Q: The target is a cyclic nucleotide-binding protein from Legionella.

Target sequence: MDTLEILKSSELFSNLSDTQLVQLVSLCHQEHFENGDFLINEGDCPGPCFLIVSGRVQVYRERGYDRKWQLAELGPGAILGELAIIDGLPRSASIVALEDTEALAIDEEDFKKMMENNPLIALNLLPHIAKILRRTQDELYLTTFVLK

Starting minibinder sequence: HKVSEELLDKAYNLGVKLLKKYVKKGDVWEIGANDEEIEKGVIMPMYLFVNGRIIYLIILIDKNDKISYSIKEVENAEEARKFAEEFLNQ

A: Every structure and binding outcome here comes from computation, with no experimental measurement behind it.

Q: What happens with E5Q, A33Y and D35W in the binder?

A: Glu5 has no steady target contact, Ala33 rests on the target's Trp69 and pairs with its backbone, and Asp35 forms salt bridges with target Arg63 and Arg67. The design ranks lower. Gln5 and Tyr33 hydrogen-bond to Arg67, but the backbone pairing and salt bridges disappear. Those losses probably outweigh the gains, though the blame can't be divided among the swaps.

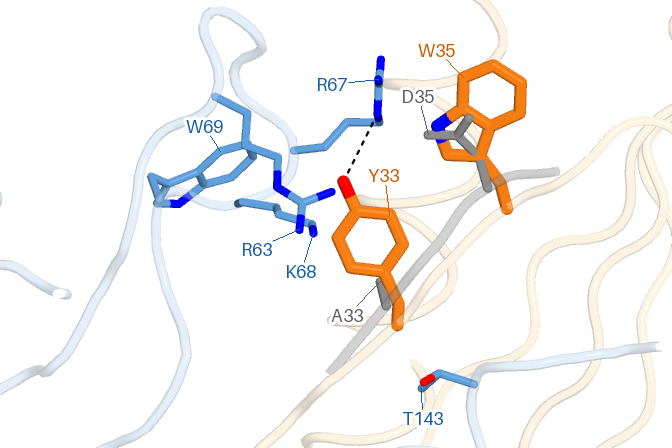
A33Y and D35W near target Arg63, Arg67 and Trp69, with old side chains gray, new ones orange and target residues blue. Dashes in these pictures mark polar contacts in a single prediction; the text follows the consensus of the predictions, so the two can differ.

Q: What about D27Q, W29N and I31M?

A: These binder positions make backbone hydrogen bonds to the target's Arg56, Glu73 and Leu71, respectively. This design ranks far lower than the start. It has no reliably predicted placement on the target, so contacts can't explain the drop.

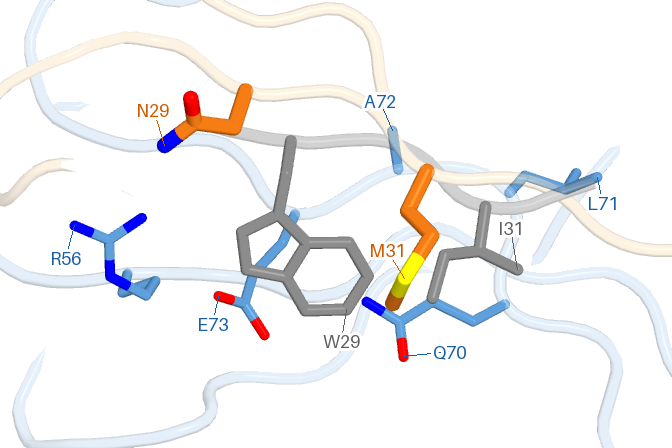
W29N and I31M, shown with target Arg56, Leu71 and Glu73.

Q: And W29K alone?

A: Binder Trp29 lies across the target's Leu71, Ala72 and Glu73. The swap ranks lower. Lysine keeps the backbone bond to Glu73 and adds a salt bridge with it, but no longer covers Leu71 or Ala72, and binder Asp35 loses its bridge to target Arg67. The new charge pair apparently doesn't compensate.

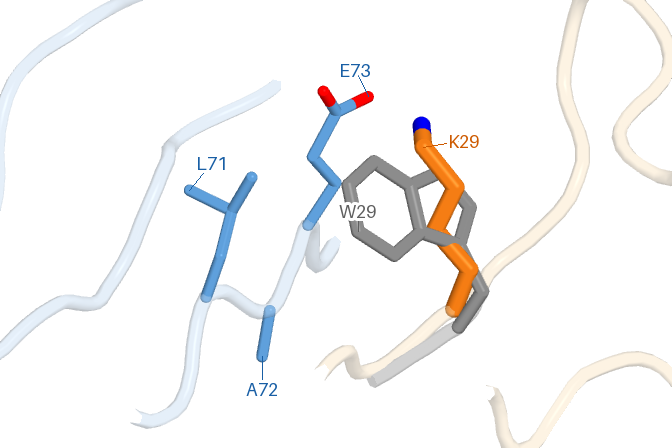
W29K beside target Leu71, Ala72 and Glu73.

Q: How does W29R fare?

A: It replaces the same tryptophan on that target strand, and ranks lower than the start. Arginine bridges to Glu73 but sits near the target's positive Arg56. The binder also loses hydrogen bonds from Glu30 to target Gln70 and from Ala33 to target Trp69. Repulsion and disturbed strand pairing may both contribute.

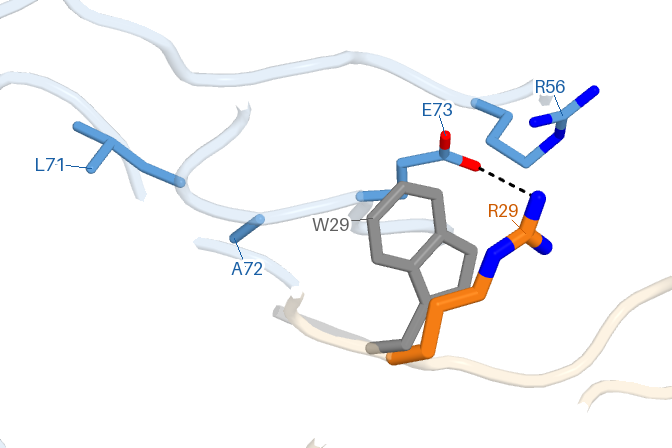
W29R with target Arg56, Leu71, Ala72 and Glu73.

Q: What does A77S do?

A: Ala77, in the binder's second helix, nestles against the target's Tyr141 and Leu142. The ranking is about the same, so the start remains the running best. Serine keeps both contacts, suggesting that a small hydroxyl fits but adds little.

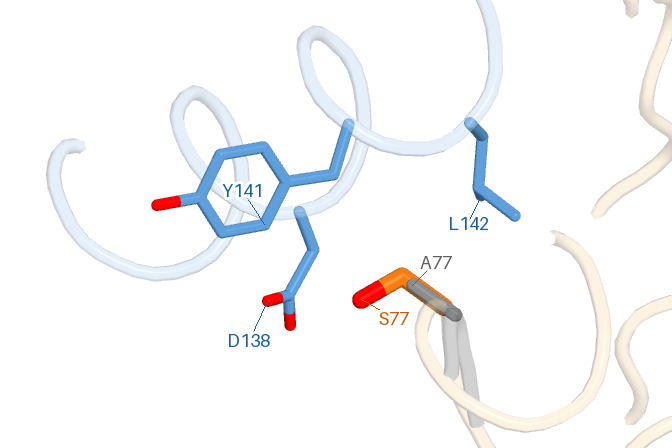
A77S near target Asp138, Tyr141 and Leu142.

Q: And E36K?

A: The binder's loop residue Glu36 touches target Phe145 and hydrogen-bonds to its backbone. Reversing the charge ranks lower. Lysine reaches target Leu147 instead, while binder Arg81 loses its bonds to the backbone of target Tyr141 and Thr144, and binder Asp35 its bridge to Arg67. The swap seems to unsettle the hold on the target's tail.

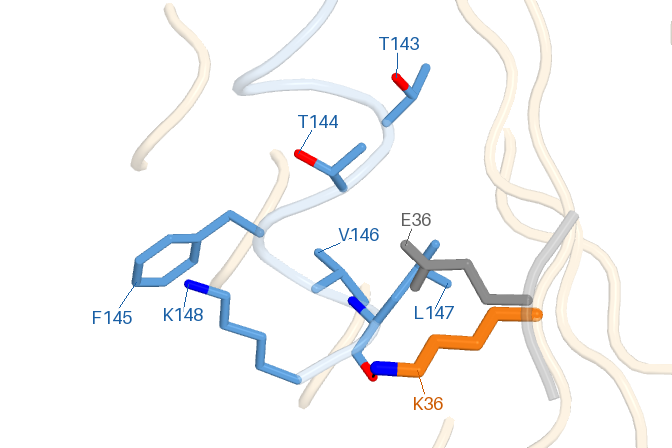
E36K alongside the target segment from Thr143 to Lys148.

Q: What about A33E?

A: Ala33, in the binder's first strand, meets target Trp69 through packing and a backbone hydrogen bond. The design ranks lower. Glutamate still touches Trp69, but the backbone bond goes, as does binder Glu30's bond to target Gln70. Tyrosine here also lacks the backbone bond, so close strand pairing may need a small side chain.

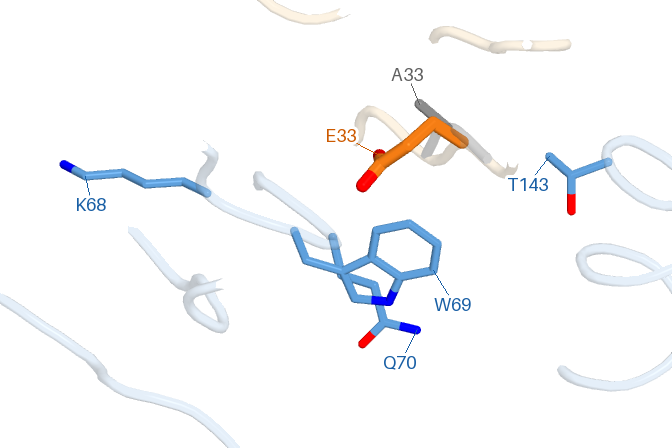
A33E with target Lys68, Trp69 and Gln70.

Q: How about E78Q?

A: Binder Glu78 only grazes target Tyr141. The ranking hardly moves, and the swap isn't kept. Glutamine makes no lasting contact, which suggests that this position is peripheral.

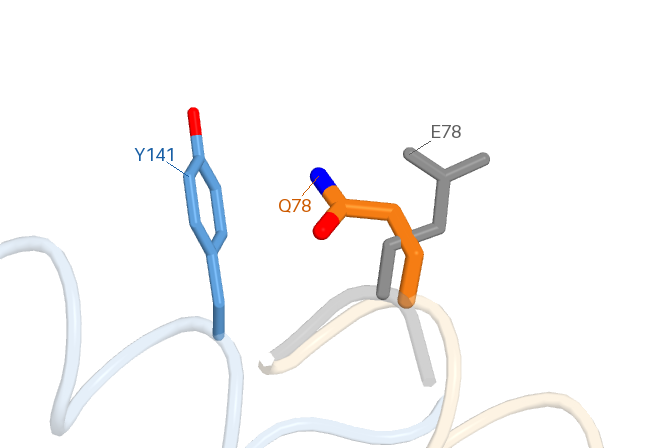
E78Q near target Tyr141.

Q: What comes of Y12H?

A: Tyr12, in the binder's first helix, leans on target Trp69. Histidine ranks lower. It still meets Trp69, as binder Val16 and Ile31 now do, while binder Arg81 stops packing against target Tyr141. The smaller, more polar ring may cover tryptophan less well, but the contacts give no clear explanation.

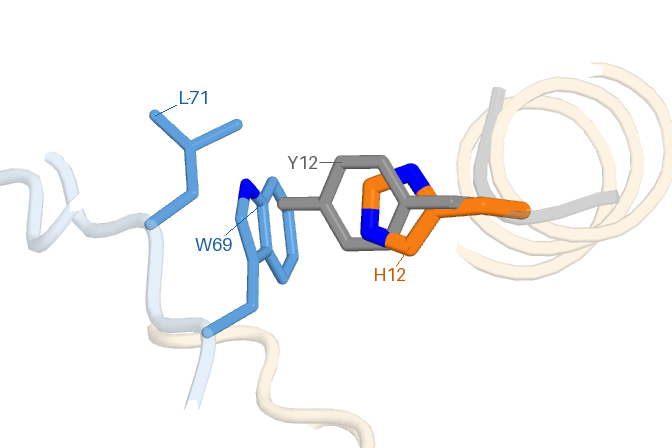
Y12H beside target Trp69 and Leu71.

Q: And W29I?

A: This replaces the binder tryptophan spanning target Leu71 to Glu73. The design ranks higher and becomes the running best. Isoleucine sits against Glu73 and keeps the backbone bond. Binder Lys20 gains a salt bridge to Glu73 and binder Ile38 meets target Leu147, although Glu30's bond to target Gln70 goes. Unlike tryptophan, lysine or arginine, isoleucine is beta-branched, which may steady the strand while leaving room for Lys20.

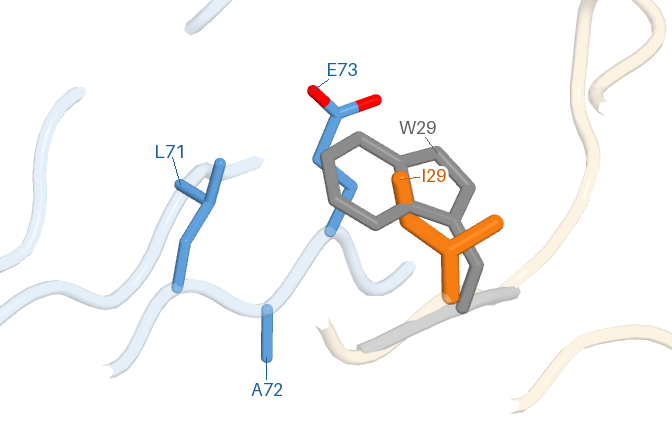
W29I with target Leu71, Ala72 and Glu73.

Q: With Ile29 in place, what does Y56L do?

A: Tyr56, in the binder's third strand, presses against target Leu142. The design ranks far lower. Leucine loses that contact and merely brushes target Val146, while binder Glu36 and Ile38 let go of target Phe145 and Leu147. The aromatic ring's reach probably matters for filling the space beside Leu142.

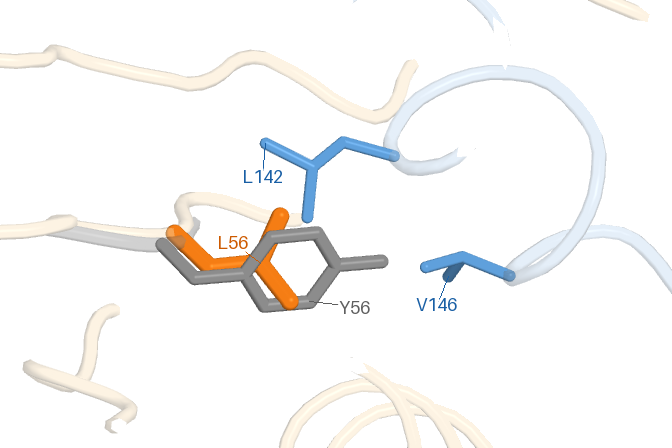
Y56L near target Leu142 and Val146.

Q: What about V28D, E30Y and A77P together?

A: In the running best, Val28 skims target Glu73 to Gly75, Glu30 bridges to target Arg135 but lies near the like-charged Glu139, and Ala77 touches target Tyr141 and Leu142. The combination ranks higher, and all three swaps carry forward.

Asp28 contacts the target's Leu74 and hydrogen-bonds to its Gly75 backbone. Tyr30 lies against target Ala72, Leu74 and Arg135, and Pro77 adds contact with target Asp138. Broader packing and relief of repulsion plausibly outweigh the loss of salt bridges to target Arg63, Arg67 and Arg135, but no single swap can take the credit.

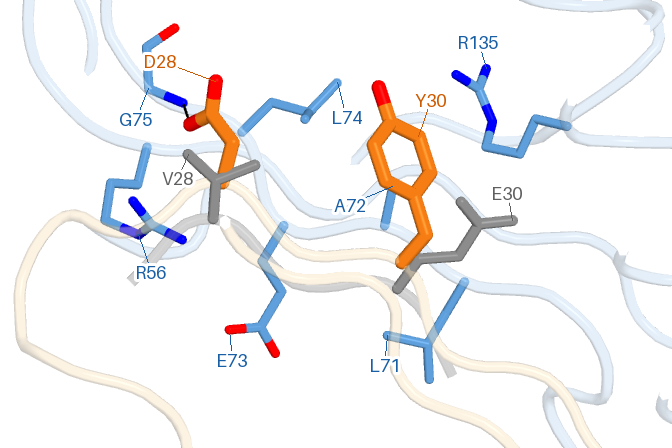
E30Y and V28D with target Ala72, Leu74, Gly75 and Arg135.

Q: How does L8P fare?

A: Leu8, in the binder's first helix, touches target Arg67. Proline ranks higher and joins the running best. It rests on target Trp69, and neighboring binder Asp9 gains a hydrogen bond to that residue. Proline usually disrupts helices, but this early in one it may be tolerated and adjust the approach to Trp69.

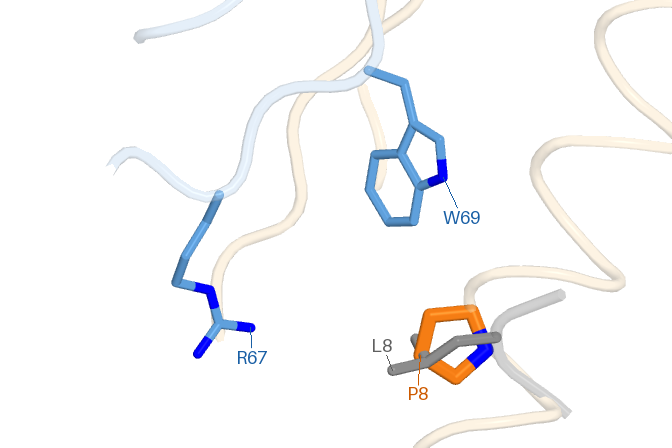
L8P near target Arg67 and Trp69.

Q: And D27E?

A: Binder Asp27 makes a backbone hydrogen bond with target Arg56. The design ranks about level and isn't adopted. Glutamate keeps the bond, which presumably depends little on side-chain length.

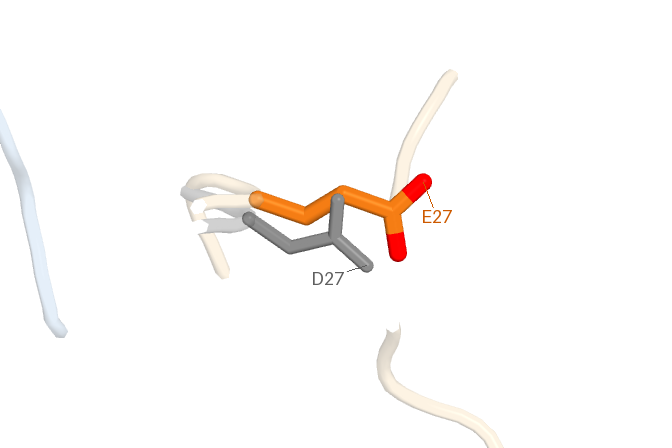
D27E, with no target residue close enough to be drawn.

Q: What if D27E comes with N64K and N76D?

A: Asp27 has that bond to Arg56, while the binder's loop residues Asn64 and Asn76 have no steady target partner. The ranking is essentially unchanged, so the running best stays. The bond persists and neither Lys64 nor Asp76 engages the target, which likely explains the tie.

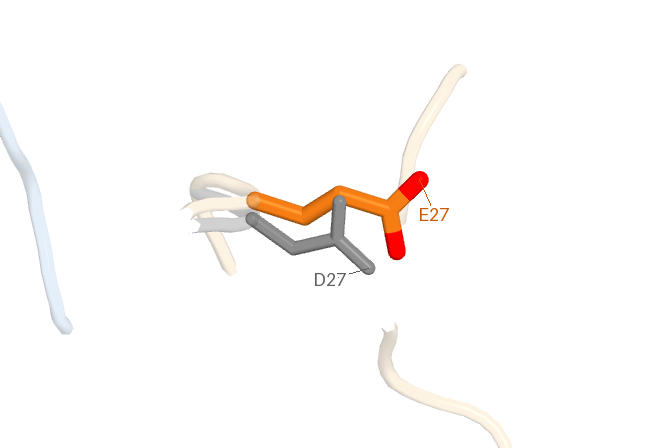
D27E in the combined design, with no target residue near enough to show.

Q: What happens with P8V, Y47K and E78F?

A: Pro8 touches target Trp69, and Glu78 grazes target Tyr141. Tyr47 covers the target's Glu139, Leu142 and Thr143 and hydrogen-bonds to Glu139. This design ranks lower. Val8 still meets Trp69, but binder Asp9's bond to it goes. Lys47 gains a salt bridge to Glu139 while losing Thr143, and Phe78 finds no steady partner. Reduced aromatic packing on the target helix is a plausible cause, though it isn't isolated.

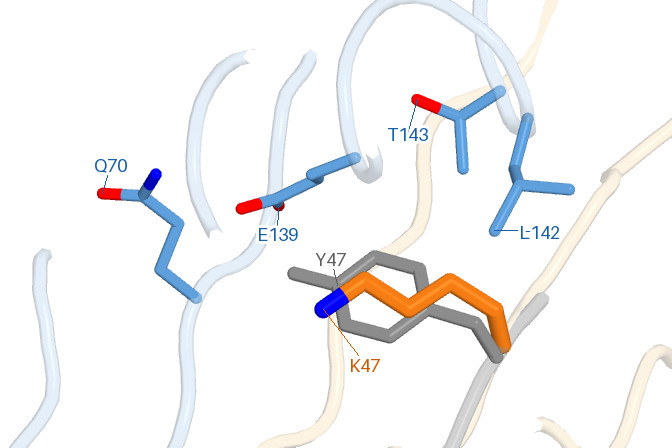
Y47K with target Glu139, Leu142 and Thr143.

Q: And N76D by itself?

A: Binder Asn76 has no persistent target contact. The design ranks about the same and isn't carried forward. Aspartate makes no steady contact either, consistent with a position outside the interface.

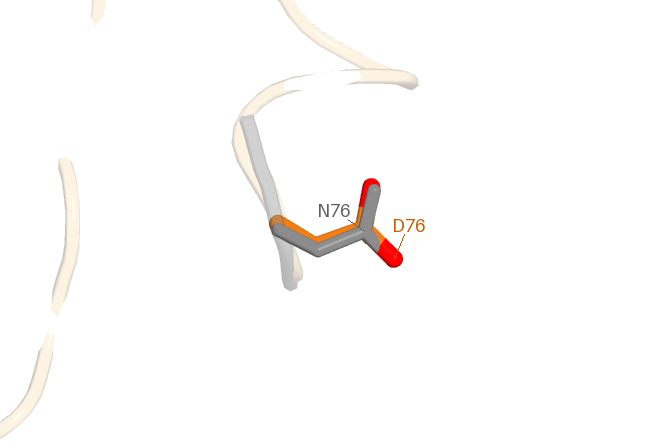
N76D, with no target residue within drawing range.

Q: What about D9L, A33E and R81G?

A: Asp9 and Ala33 both hydrogen-bond to target Trp69, and Arg81 bonds to the backbone of target Tyr141 and Thr144. The result ranks lower. Leu9 only skims the target loop from Tyr65 to Arg67, Glu33 turns to target Arg63, and Gly81 has no steady contact. Binder Pro8, Tyr12 and Asp35 also leave Trp69. Disruption around both Trp69 and the tail probably costs more than the new Arg63 contacts return, though each swap's share is unknown.

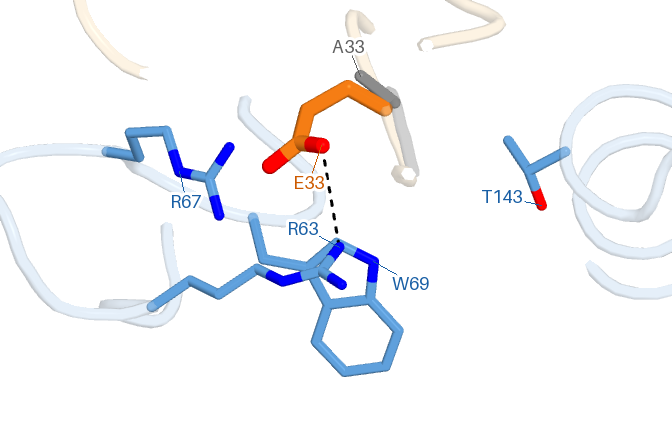
A33E near target Arg63, Arg67 and Trp69.

Q: Which design is best overall?

A: The one carrying L8P, V28D, W29I, E30Y and A77P. It ranks far higher than the start, and its interface is predicted with confidence.

Final sequence: HKVSEELPDKAYNLGVKLLKKYVKKGDDIYIGANDEEIEKGVIMPMYLFVNGRIIYLIILIDKNDKISYSIKEVENPEEARKFAEEFLNQ

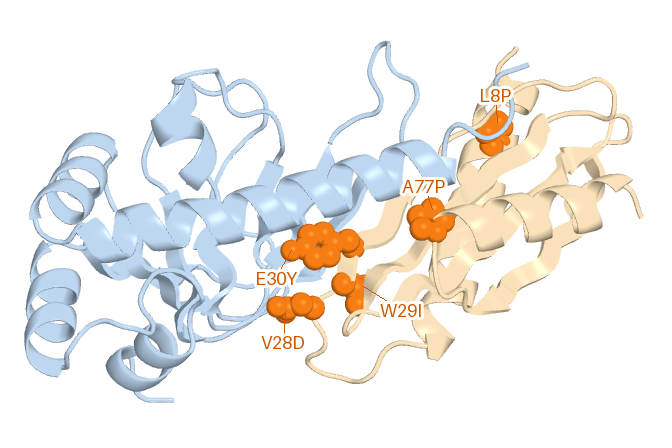
The final complex, with the target pale blue, the binder pale orange and side chains that differ from the start as orange spheres.

Q: So what does this target want from a binder?

A: The predictions favor a binder strand whose Ile29, Ile31 and Ala33 pair with the backbone of target Glu73, Leu71 and Trp69. They prefer a beta-branched hydrophobic residue at 29 and a small one at 33. Binder Pro8, Asp9 and Tyr12 gather around Trp69, while binder Lys20 and Asp35 complement the charges of target Glu73 and Arg63.

Against the target helix around Leu142, they favor aromatic binder residues: Tyr56 most clearly, alongside Tyr47 and Phe49. Binder Asp28, Tyr30 and Pro77 are supported as a set. Binder Arg81 holds the backbone where that helix ends, and Ile43, Ala84 and Leu88 offer nonpolar surface to target Phe145.

The predictions argue against long positive side chains at binder positions 29 and 36, glutamate at 33, histidine at 12 and especially leucine at 56. They also disfavor gaining a salt bridge at the expense of backbone pairing or close packing.